# A nanobody interface with IscX

The starting design is a 113-residue nanobody that the model cannot place with confidence on its target, the FeS assembly protein IscX from Pseudoalteromonas denitrificans. All structures and binding effects described here are computed, and none has been measured in the laboratory.

Target sequence: MRVSIYLLLSIWLATIFTIEDERFRQNNMGLHWTDSFGIAESLCDKYSEQDPSRIRFTQLRNLVLSLDEFDDDPEHCGERVLEAIQQAWIDEVRE

Starting nanobody: QVQLQESGGGLVQAGGSLRLSCAASGNIYSIEAMGWYRQAPGKEREFVAAIVSNGKAHYADSVKGRFTISRDNAKNTVYLQMNSLKPEDTAVYYCASDFGDYWGQGTQVTVSS

Folding the sequences together gives this model.
């Protein structure tokens, strides 16, 4: 039984490309403004001493924009989005 | 009450650089983010850059890689370093606190071809 060196190299190269493609996709997984639950989990983990029911929306926006995993346009933030994030954060803390 | 004062605008040839400054005074302890907007004649004011309390910076797509925002907390001053300027960057540049709670008077930037 003979296996061509080019076949083995082709399999090895395809494996390397697959591994690198997966790492690239993982690095592009960021939170967006509409990811209210994911944002709330990150806020709860990072700002455990902050009371989410007493926060002003300008402070909330700043905290979200400060999360390392957040990757969205700061101008895509609206009042309805901030309300959803705040409510999800309140809900997360009450658990 | 917060007062914001911009400086550093002027006339520059395309490909050149300028550095804008924004000094904050007054009740500055409530400021969490500082940023820059710009408005060209006949157009709406648009976001350029912001720096948040932990030092993370955000940029409009049109300026990424060319502009850099930084903050000097000791001076209560925010800077916008603008490199590789294009005629399309011509506008009045406004400093803003907390994405628009307070505004400066604006400084003109003109990029000639």
């Amino acid at each position: 039984m003979r296996v061509s060196i080019y076949l083995l190299l082709s399999i090895w190269l395809a494996t390397i490309f697959t591994i690198e493609d997966e790492r690239f996709r993982q690095n592009n997984m960021g939170l967006h403004w509409t990811d209210s639950f994911g944002i709330a989990e990150s806020l709860c983990d990072k700002y455990s001493e902050q009371d989410p029911s007493r926060i002003r929306f300008t402070q909330l926006r700043n905290l979200v924009l400060s999360l390392d995993e957040f990757d969205d346009d700061p101008e895509h933030c609206g009042e309805r989005v901030l309300e959803a994030i705040q409510q999800a954060w309140i809900d997360e803390v009450r658990e | 009450q917060v007062q914001l004062q911009e400086s550093g605008g002027g006339l520059v040839q395309a490909g050149g650089s300028l550095r804008l400054s924004c000094a904050a005074s007054g009740n500055i302890y409530s400021i969490e983010a500082m940023g820059w907007y710009r408005q060209a004649p006949g157009k709406e004011r648009e976001f350029v850059a912001a720096i948040v309390s932990n030092g993370k910076a955000h940029y409009a797509d049109s300026v990424k890689g060319r502009f850099t925002i930084s903050r000097d907390n000791a001076k209560n001053t925010v800077y916008l370093q603008m490199n590789s300027l294009k005629p399309e960057d011509t506008a009045v540049y406004y400093c803003a606190s907390d994405f628009g709670d307070y505004w400066g008077q604006g400084t003109q930037v003109t990029v000639s071809s």

Residues are numbered sequentially along each chain, without an antibody numbering scheme. Each mutant is compared with the parent, meaning the best design so far, and every change is made in the nanobody.

## The CDR1 and CDR2 loops

The first mutant, A33S, changes a CDR1 alanine to which no contacts can be assigned. It is predicted to strengthen binding greatly and becomes the parent. The complex now has a defined arrangement, with Ser33 grazing Asn62 in a target helix. A small hydroxyl plausibly suits this polar neighbor, although so light a contact hardly explains the size of the gain.

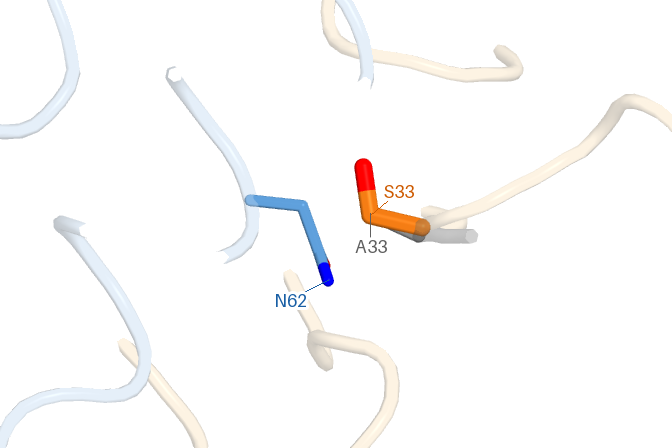
The A33S change beside target Asn62, with the old side chain gray, the new one orange and target residues blue. These views use one predicted model apiece and draw its polar contacts as dashes; the text follows the consensus of the predictions, so the two can differ.

S33A/S53N restores that alanine and replaces Ser53 in CDR2, which hydrogen bonds to target Asn62 through both backbone and side chain. Predicted binding is much weaker, and the nanobody again lacks a reliable placement. Losing Ser33 could account for this alone, so little is learned about Asn53.

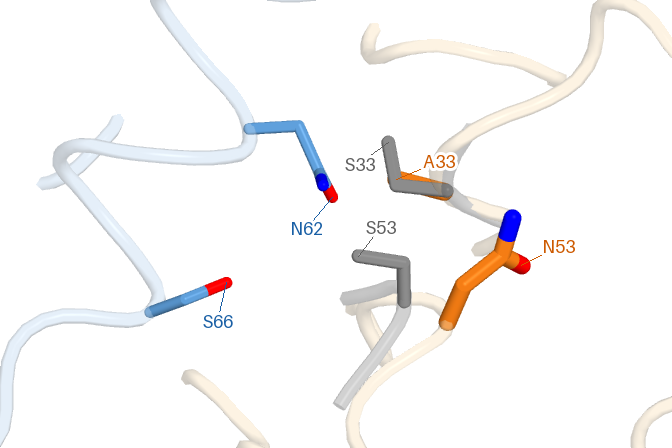
S33A/S53N laid onto the earlier design's pose, with target Asn62 and Ser66.

In S30L/S53T/N54K, Ser53 changes together with Ser30, which has no stable partner, and Asn54, which rests against target Ser66 and hydrogen bonds to its backbone. The combination is predicted to weaken binding. Thr53 keeps the bonds to Asn62 and Leu30 remains free, but Lys54 loses hold of Ser66. The short amide at 54 is therefore the likeliest loss.

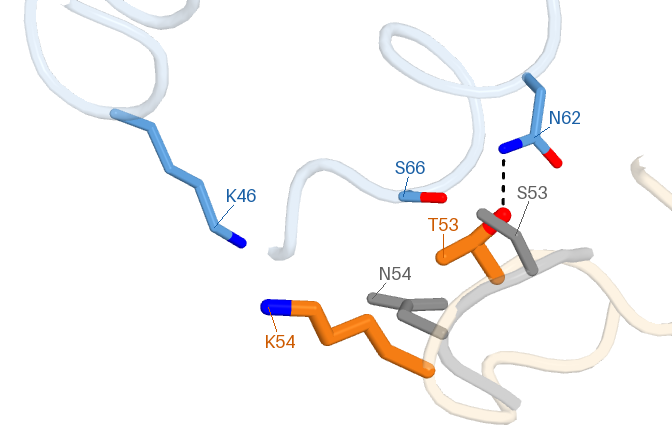
S53T and N54K with target Lys46, Asn62 and Ser66.

E32L/S53F again replaces Ser53, along with Glu32, which forms a salt bridge with target Arg56 and lies against Thr58, Gln59 and Asn62. Binding is predicted to strengthen, and both changes are carried forward. Leu32 contacts Gln59 and Asn62, while Phe53 settles against the target's Tyr47, Leu63 and Ser66. The nanobody's Ser33 and Asp98 now hydrogen bond to Asn62, though Asp98 gives up its contact with Thr58 and a backbone bond to Arg61. Burying nonpolar surface while finding new partners for Asn62 seems to outweigh the lost polar interactions.

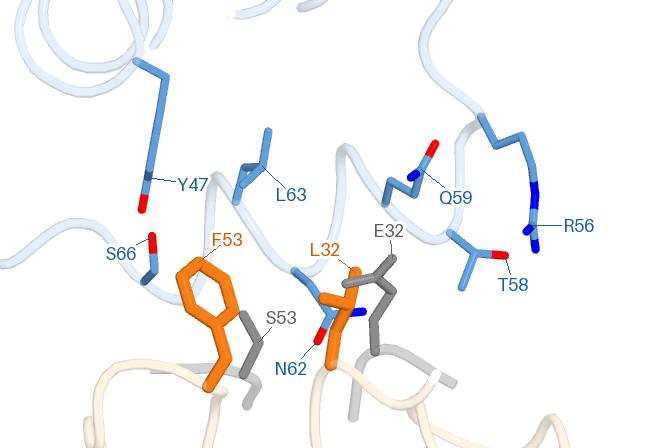
E32L/S53F with target Tyr47, Arg56, Thr58, Gln59, Asn62, Leu63 and Ser66.

## The target helix and its neighboring loops

K56R/F99V alters Lys56 in CDR2, which hydrogen bonds to the backbone of target Leu67 and Phe70, and Phe99 in CDR3, which lies against target Arg61, Leu65 and Pro74. The pair is predicted to weaken binding severely, leaving no trustworthy complex. Valine probably covers too little of the ring's patch, and arginine may fit poorly among the backbone carbonyls that accept lysine's compact amine. Either could be responsible.

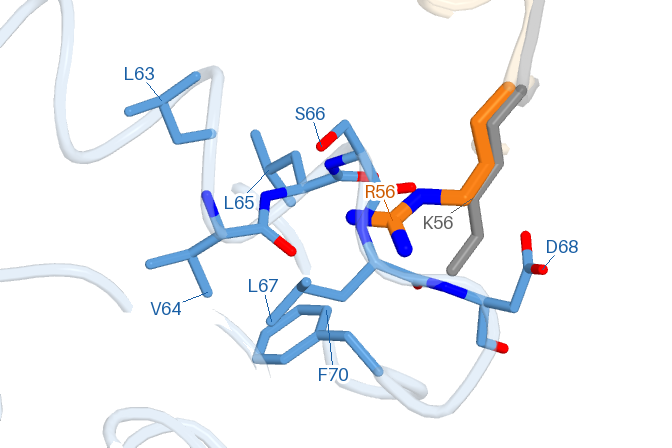
K56R laid onto the earlier design's pose, with the target segment from Leu63 to Asp68 and Phe70.

L32P/S33L changes the adjacent CDR1 residues that contact target Gln59 and Asn62, including the serine that hydrogen bonds to the latter. A large weakening is predicted, and the docking becomes uncertain. Proline may distort the loop, while leucine brings bulk and no hydrogen-bonding group to a polar site.

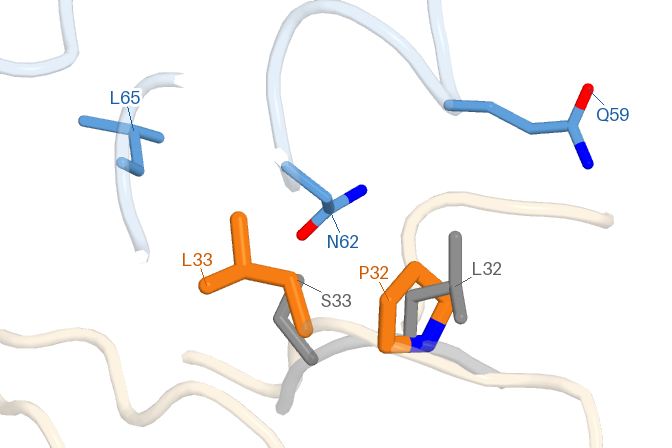
L32P/S33L laid onto the earlier design's pose, with target Gln59, Asn62 and Leu65.

F53W/D101Y replaces the ring lying against target Tyr47, Leu63 and Ser66, and a CDR3 aspartate that only brushes target Thr58. This mutant is predicted to bind far more weakly and has no dependable orientation. The indole may be too large for the space at 53, although Tyr101 cannot be excluded as the cause.

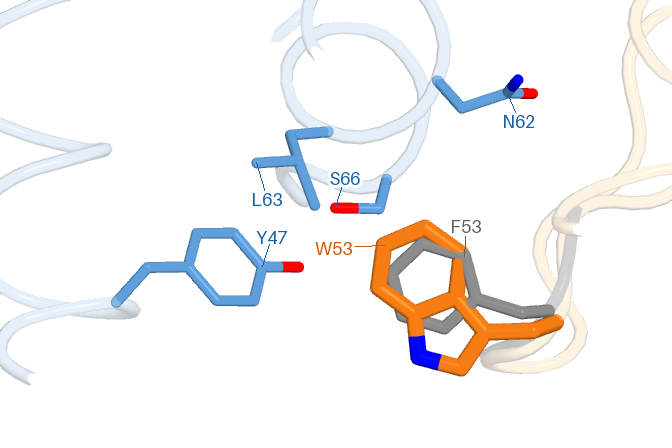
F53W with target Tyr47, Asn62, Leu63 and Ser66.

A57T changes a CDR2 residue with no persistent target contact. Predicted binding is essentially unchanged, and the parent stays. Thr57 also finds no partner, which probably explains why the larger side chain makes little difference.

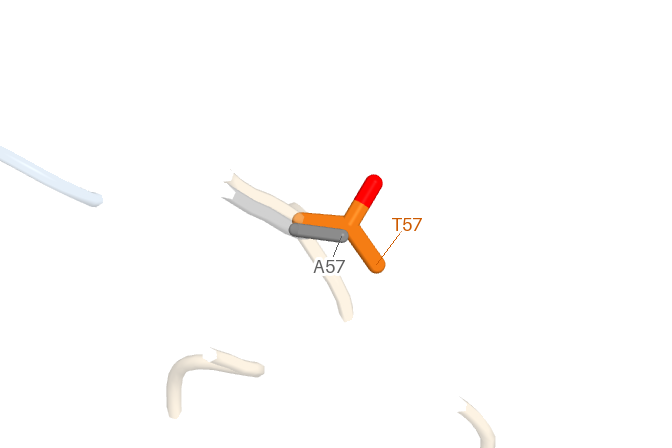
A57T, with no target residue close enough to be drawn.

Y29S/D101E combines a change at Tyr29 in CDR1, which has no steady partner, with one at Asp101, lightly touching target Thr58. It is predicted to strengthen binding and becomes the parent. Ser29 remains free and Glu101 still only grazes Thr58, so the contacts do not explain the gain.

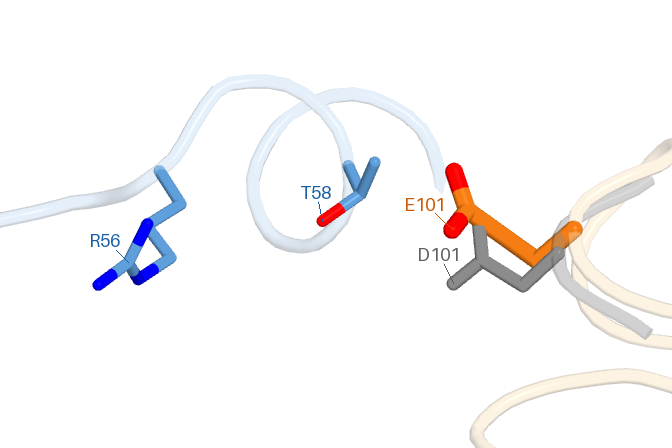
D101E with target Arg56 and Thr58.

## CDR2 and CDR3 around Asn62 and Leu65

F53R changes only Phe53, which in this parent contacts target Asn62, Leu63 and Ser66. Predicted binding weakens sharply, and no convincing complex remains. As a lone change, it shows that this position matters in its own right. A flexible, charged side chain is presumably a poor substitute for a flat ring over Leu63.

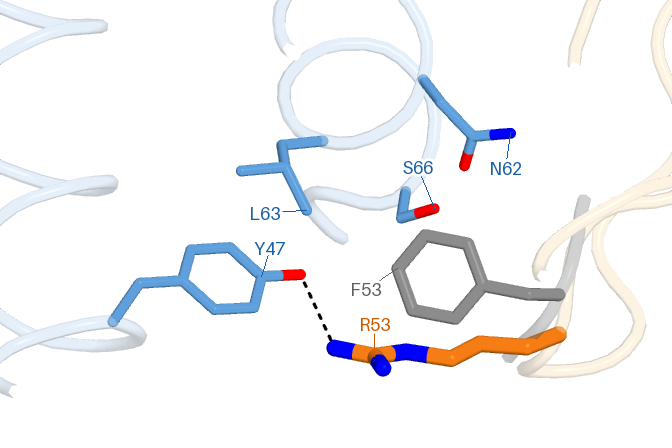
F53R with target Tyr47, Asn62, Leu63 and Ser66.

D98E/E101D exchanges the lengths of two CDR3 acids: Asp98, hydrogen bonded to target Asn62, and Glu101, at the edge of Thr58. The exchange is predicted to weaken binding greatly. Yet Glu98 keeps a bond to Asn62 and adds a backbone bond to target Arg61, while Asp101 brushes Thr58 and Arg61. The contacts offer no clear explanation. The longer acid at 98 may strain the loop, and the return to Asp101 may undo some of the earlier gain.

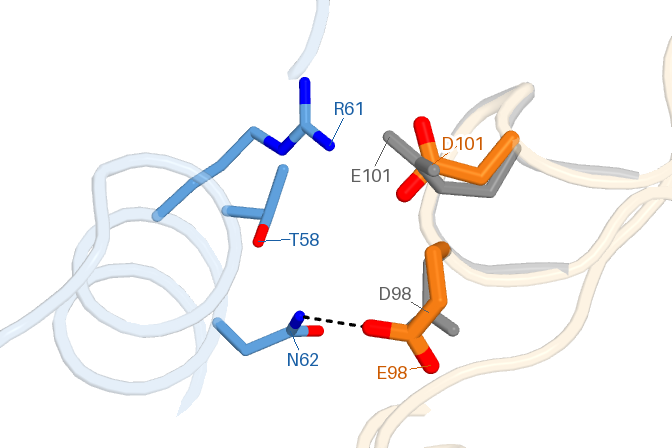
D98E/E101D with target Thr58, Arg61 and Asn62.

F53Y/F99W enlarges both Phe53, against target Asn62, Leu63 and Ser66, and Phe99, against Arg61, Leu65 and Pro74. The prediction is for much weaker binding. Tyr53 stays against Leu63 and Ser66 and hydrogen bonds to target Tyr47, while Trp99 retains the old contacts and adds a bond to Asn62. New hydrogen bonds need not repay the cost of accommodating larger, more polar rings, though this pair alone cannot show which ring is costly.

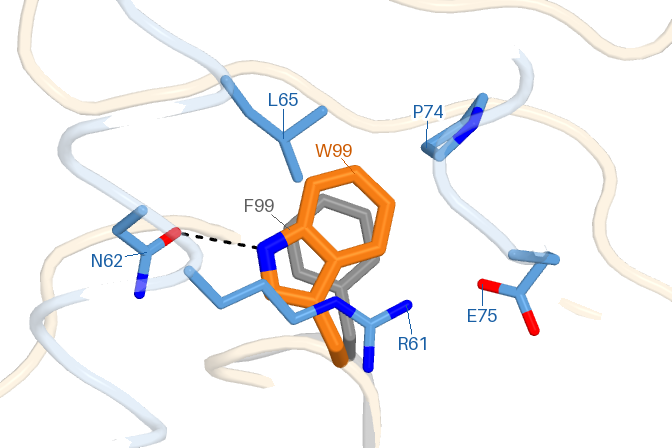
F99W with target Arg61, Asn62, Leu65, Pro74 and Glu75, with the old binder laid onto the new pose.

H58Y/F99W/E101I repeats the change at Phe99 and replaces Glu101, still grazing target Thr58. It also alters His58 in CDR2, which contacts target Leu65 and Pro74 and hydrogen bonds to the Leu65 backbone. This mutant is predicted to strengthen binding, and all three changes pass into the parent. Tyr58 preserves the histidine's interactions, Trp99 again adds its bond to Asn62, and Ile101 remains peripheral, while the nanobody's Val52 loses contact with Leu65. The larger rings may cover Leu65 and Pro74 more fully, but no single change can take the credit. Since Trp99 is tolerated here, Tyr53 is the likelier liability in the preceding mutant.

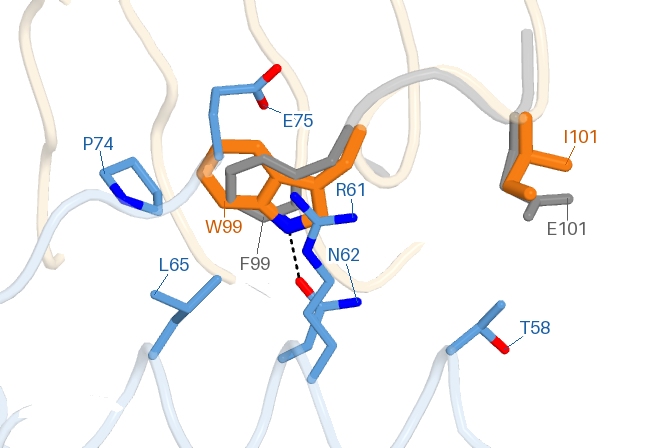
F99W and E101I with target Thr58, Arg61, Asn62, Leu65, Pro74 and Glu75.

S33Q lengthens the CDR1 residue that hydrogen bonds to target Asn62, and is predicted to weaken binding. Gln33 only skims Asn62 and makes no such bond. Polarity alone appears insufficient, and the position probably needs the short reach of serine.

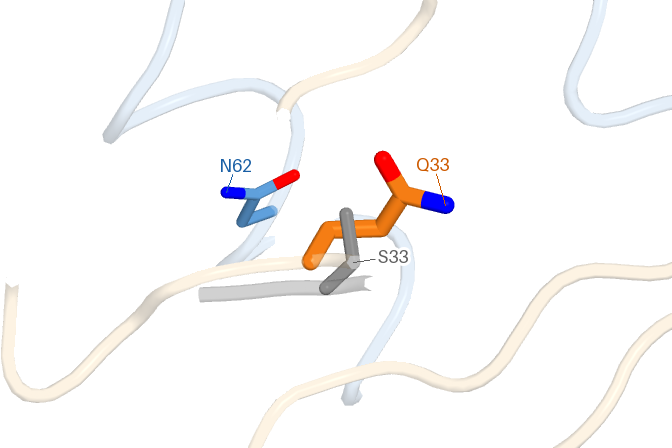
S33Q beside target Asn62.

F53S/Y58I removes the CDR2 rings of Phe53, beside target Asn62, Leu63 and Ser66, and Tyr58, over Leu65 and Pro74. Binding is predicted to be far weaker, with no well-defined placement. Serine surrenders nonpolar coverage, and isoleucine cannot supply a side-chain hydrogen bond to the Leu65 backbone. Ser53 supported a defined complex in an earlier parent, so the collapse may reflect Ile58 or the combined loss.

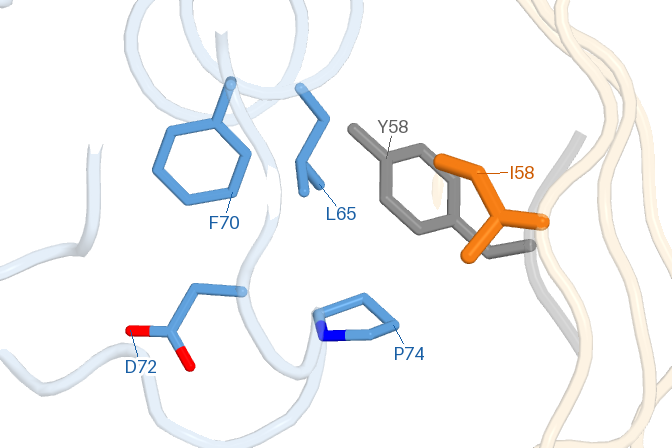
Y58I with target Leu65, Phe70, Asp72 and Pro74.

V52D/F53H changes Val52, which rests against target Ser66, and the neighboring Phe53 over Leu63. A large loss of binding strength is predicted, and the position of the nanobody becomes unresolved. Burying an acid at 52 is probably costly, and histidine offers a smaller, more polar ring, but their effects cannot be separated.

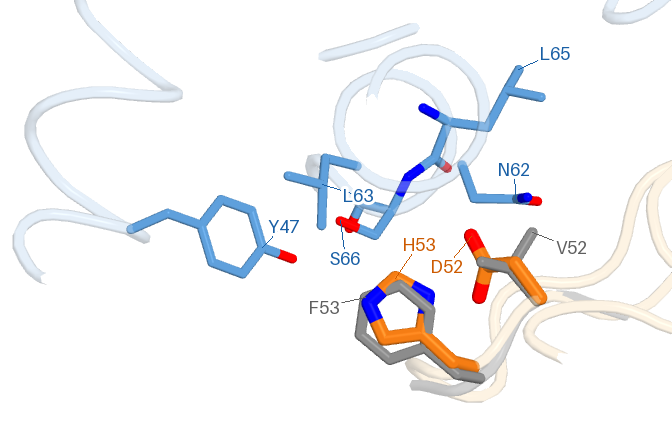
V52D/F53H laid onto the earlier design's pose, with target Tyr47, Asn62, Leu63, Leu65 and Ser66.

## The assembled interface

The best design is the parent established by H58Y/F99W/E101I. It differs from the start by Y29S/E32L/A33S/S53F/H58Y/F99W/D101I, has a confidently modelled interface, and is predicted to bind far more strongly.

Final nanobody: QVQLQESGGGLVQAGGSLRLSCAASGNISSILSMGWYRQAPGKEREFVAAIVFNGKAYYADSVKGRFTISRDNAKNTVYLQMNSLKPEDTAVYYCASDWGIYWGQGTQVTVSS

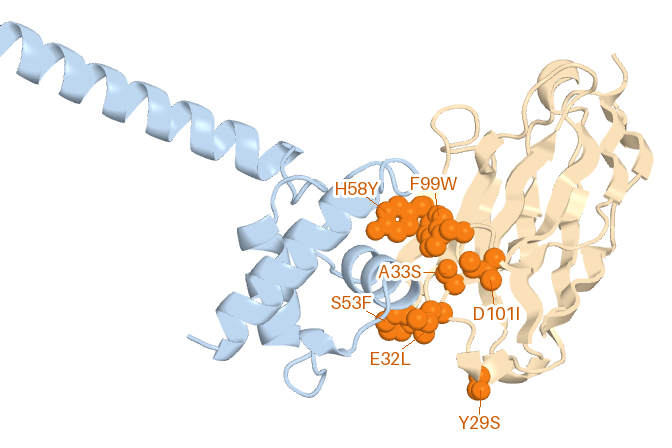
The whole final complex, with the target pale blue, the nanobody pale orange and side chains that differ from the start as orange spheres.

The predictions favor a binder that surrounds target Asn62 with hydrogen-bonding partners and covers the nonpolar surface on either side. A short serine at 33, aspartate at 98 and the indole of Trp99 supply those partners, with Leu32 alongside. Phenylalanine is preferred at 53, over target Leu63, while the aromatic Tyr58 and Trp99 cover Leu65 and Pro74.

Around this center, nonpolar Val52 meets target Ser66, the amide of Asn54 bonds to the Ser66 backbone, and the amine of Lys56 reaches the backbone of Leu67 and Phe70. The framework's Tyr37 hydrogen bonds to target Glu75, and Phe47 lies against Pro74 and Glu75, though neither is varied here. Positions 29, 57 and 101 make little direct contact.

The clearest things to avoid, on these predictions, are arginine at 53 and alanine or glutamine at 33. Combined changes also argue, less decisively, against other rings at 53, an acid at 52, a longer acid at 98, proline at 32, substitutes for Asn54 or Lys56, and aliphatic residues at 58 or 99. Throughout, the computed interface appears to reward the fit of a side chain more than the mere addition of a hydrogen bond.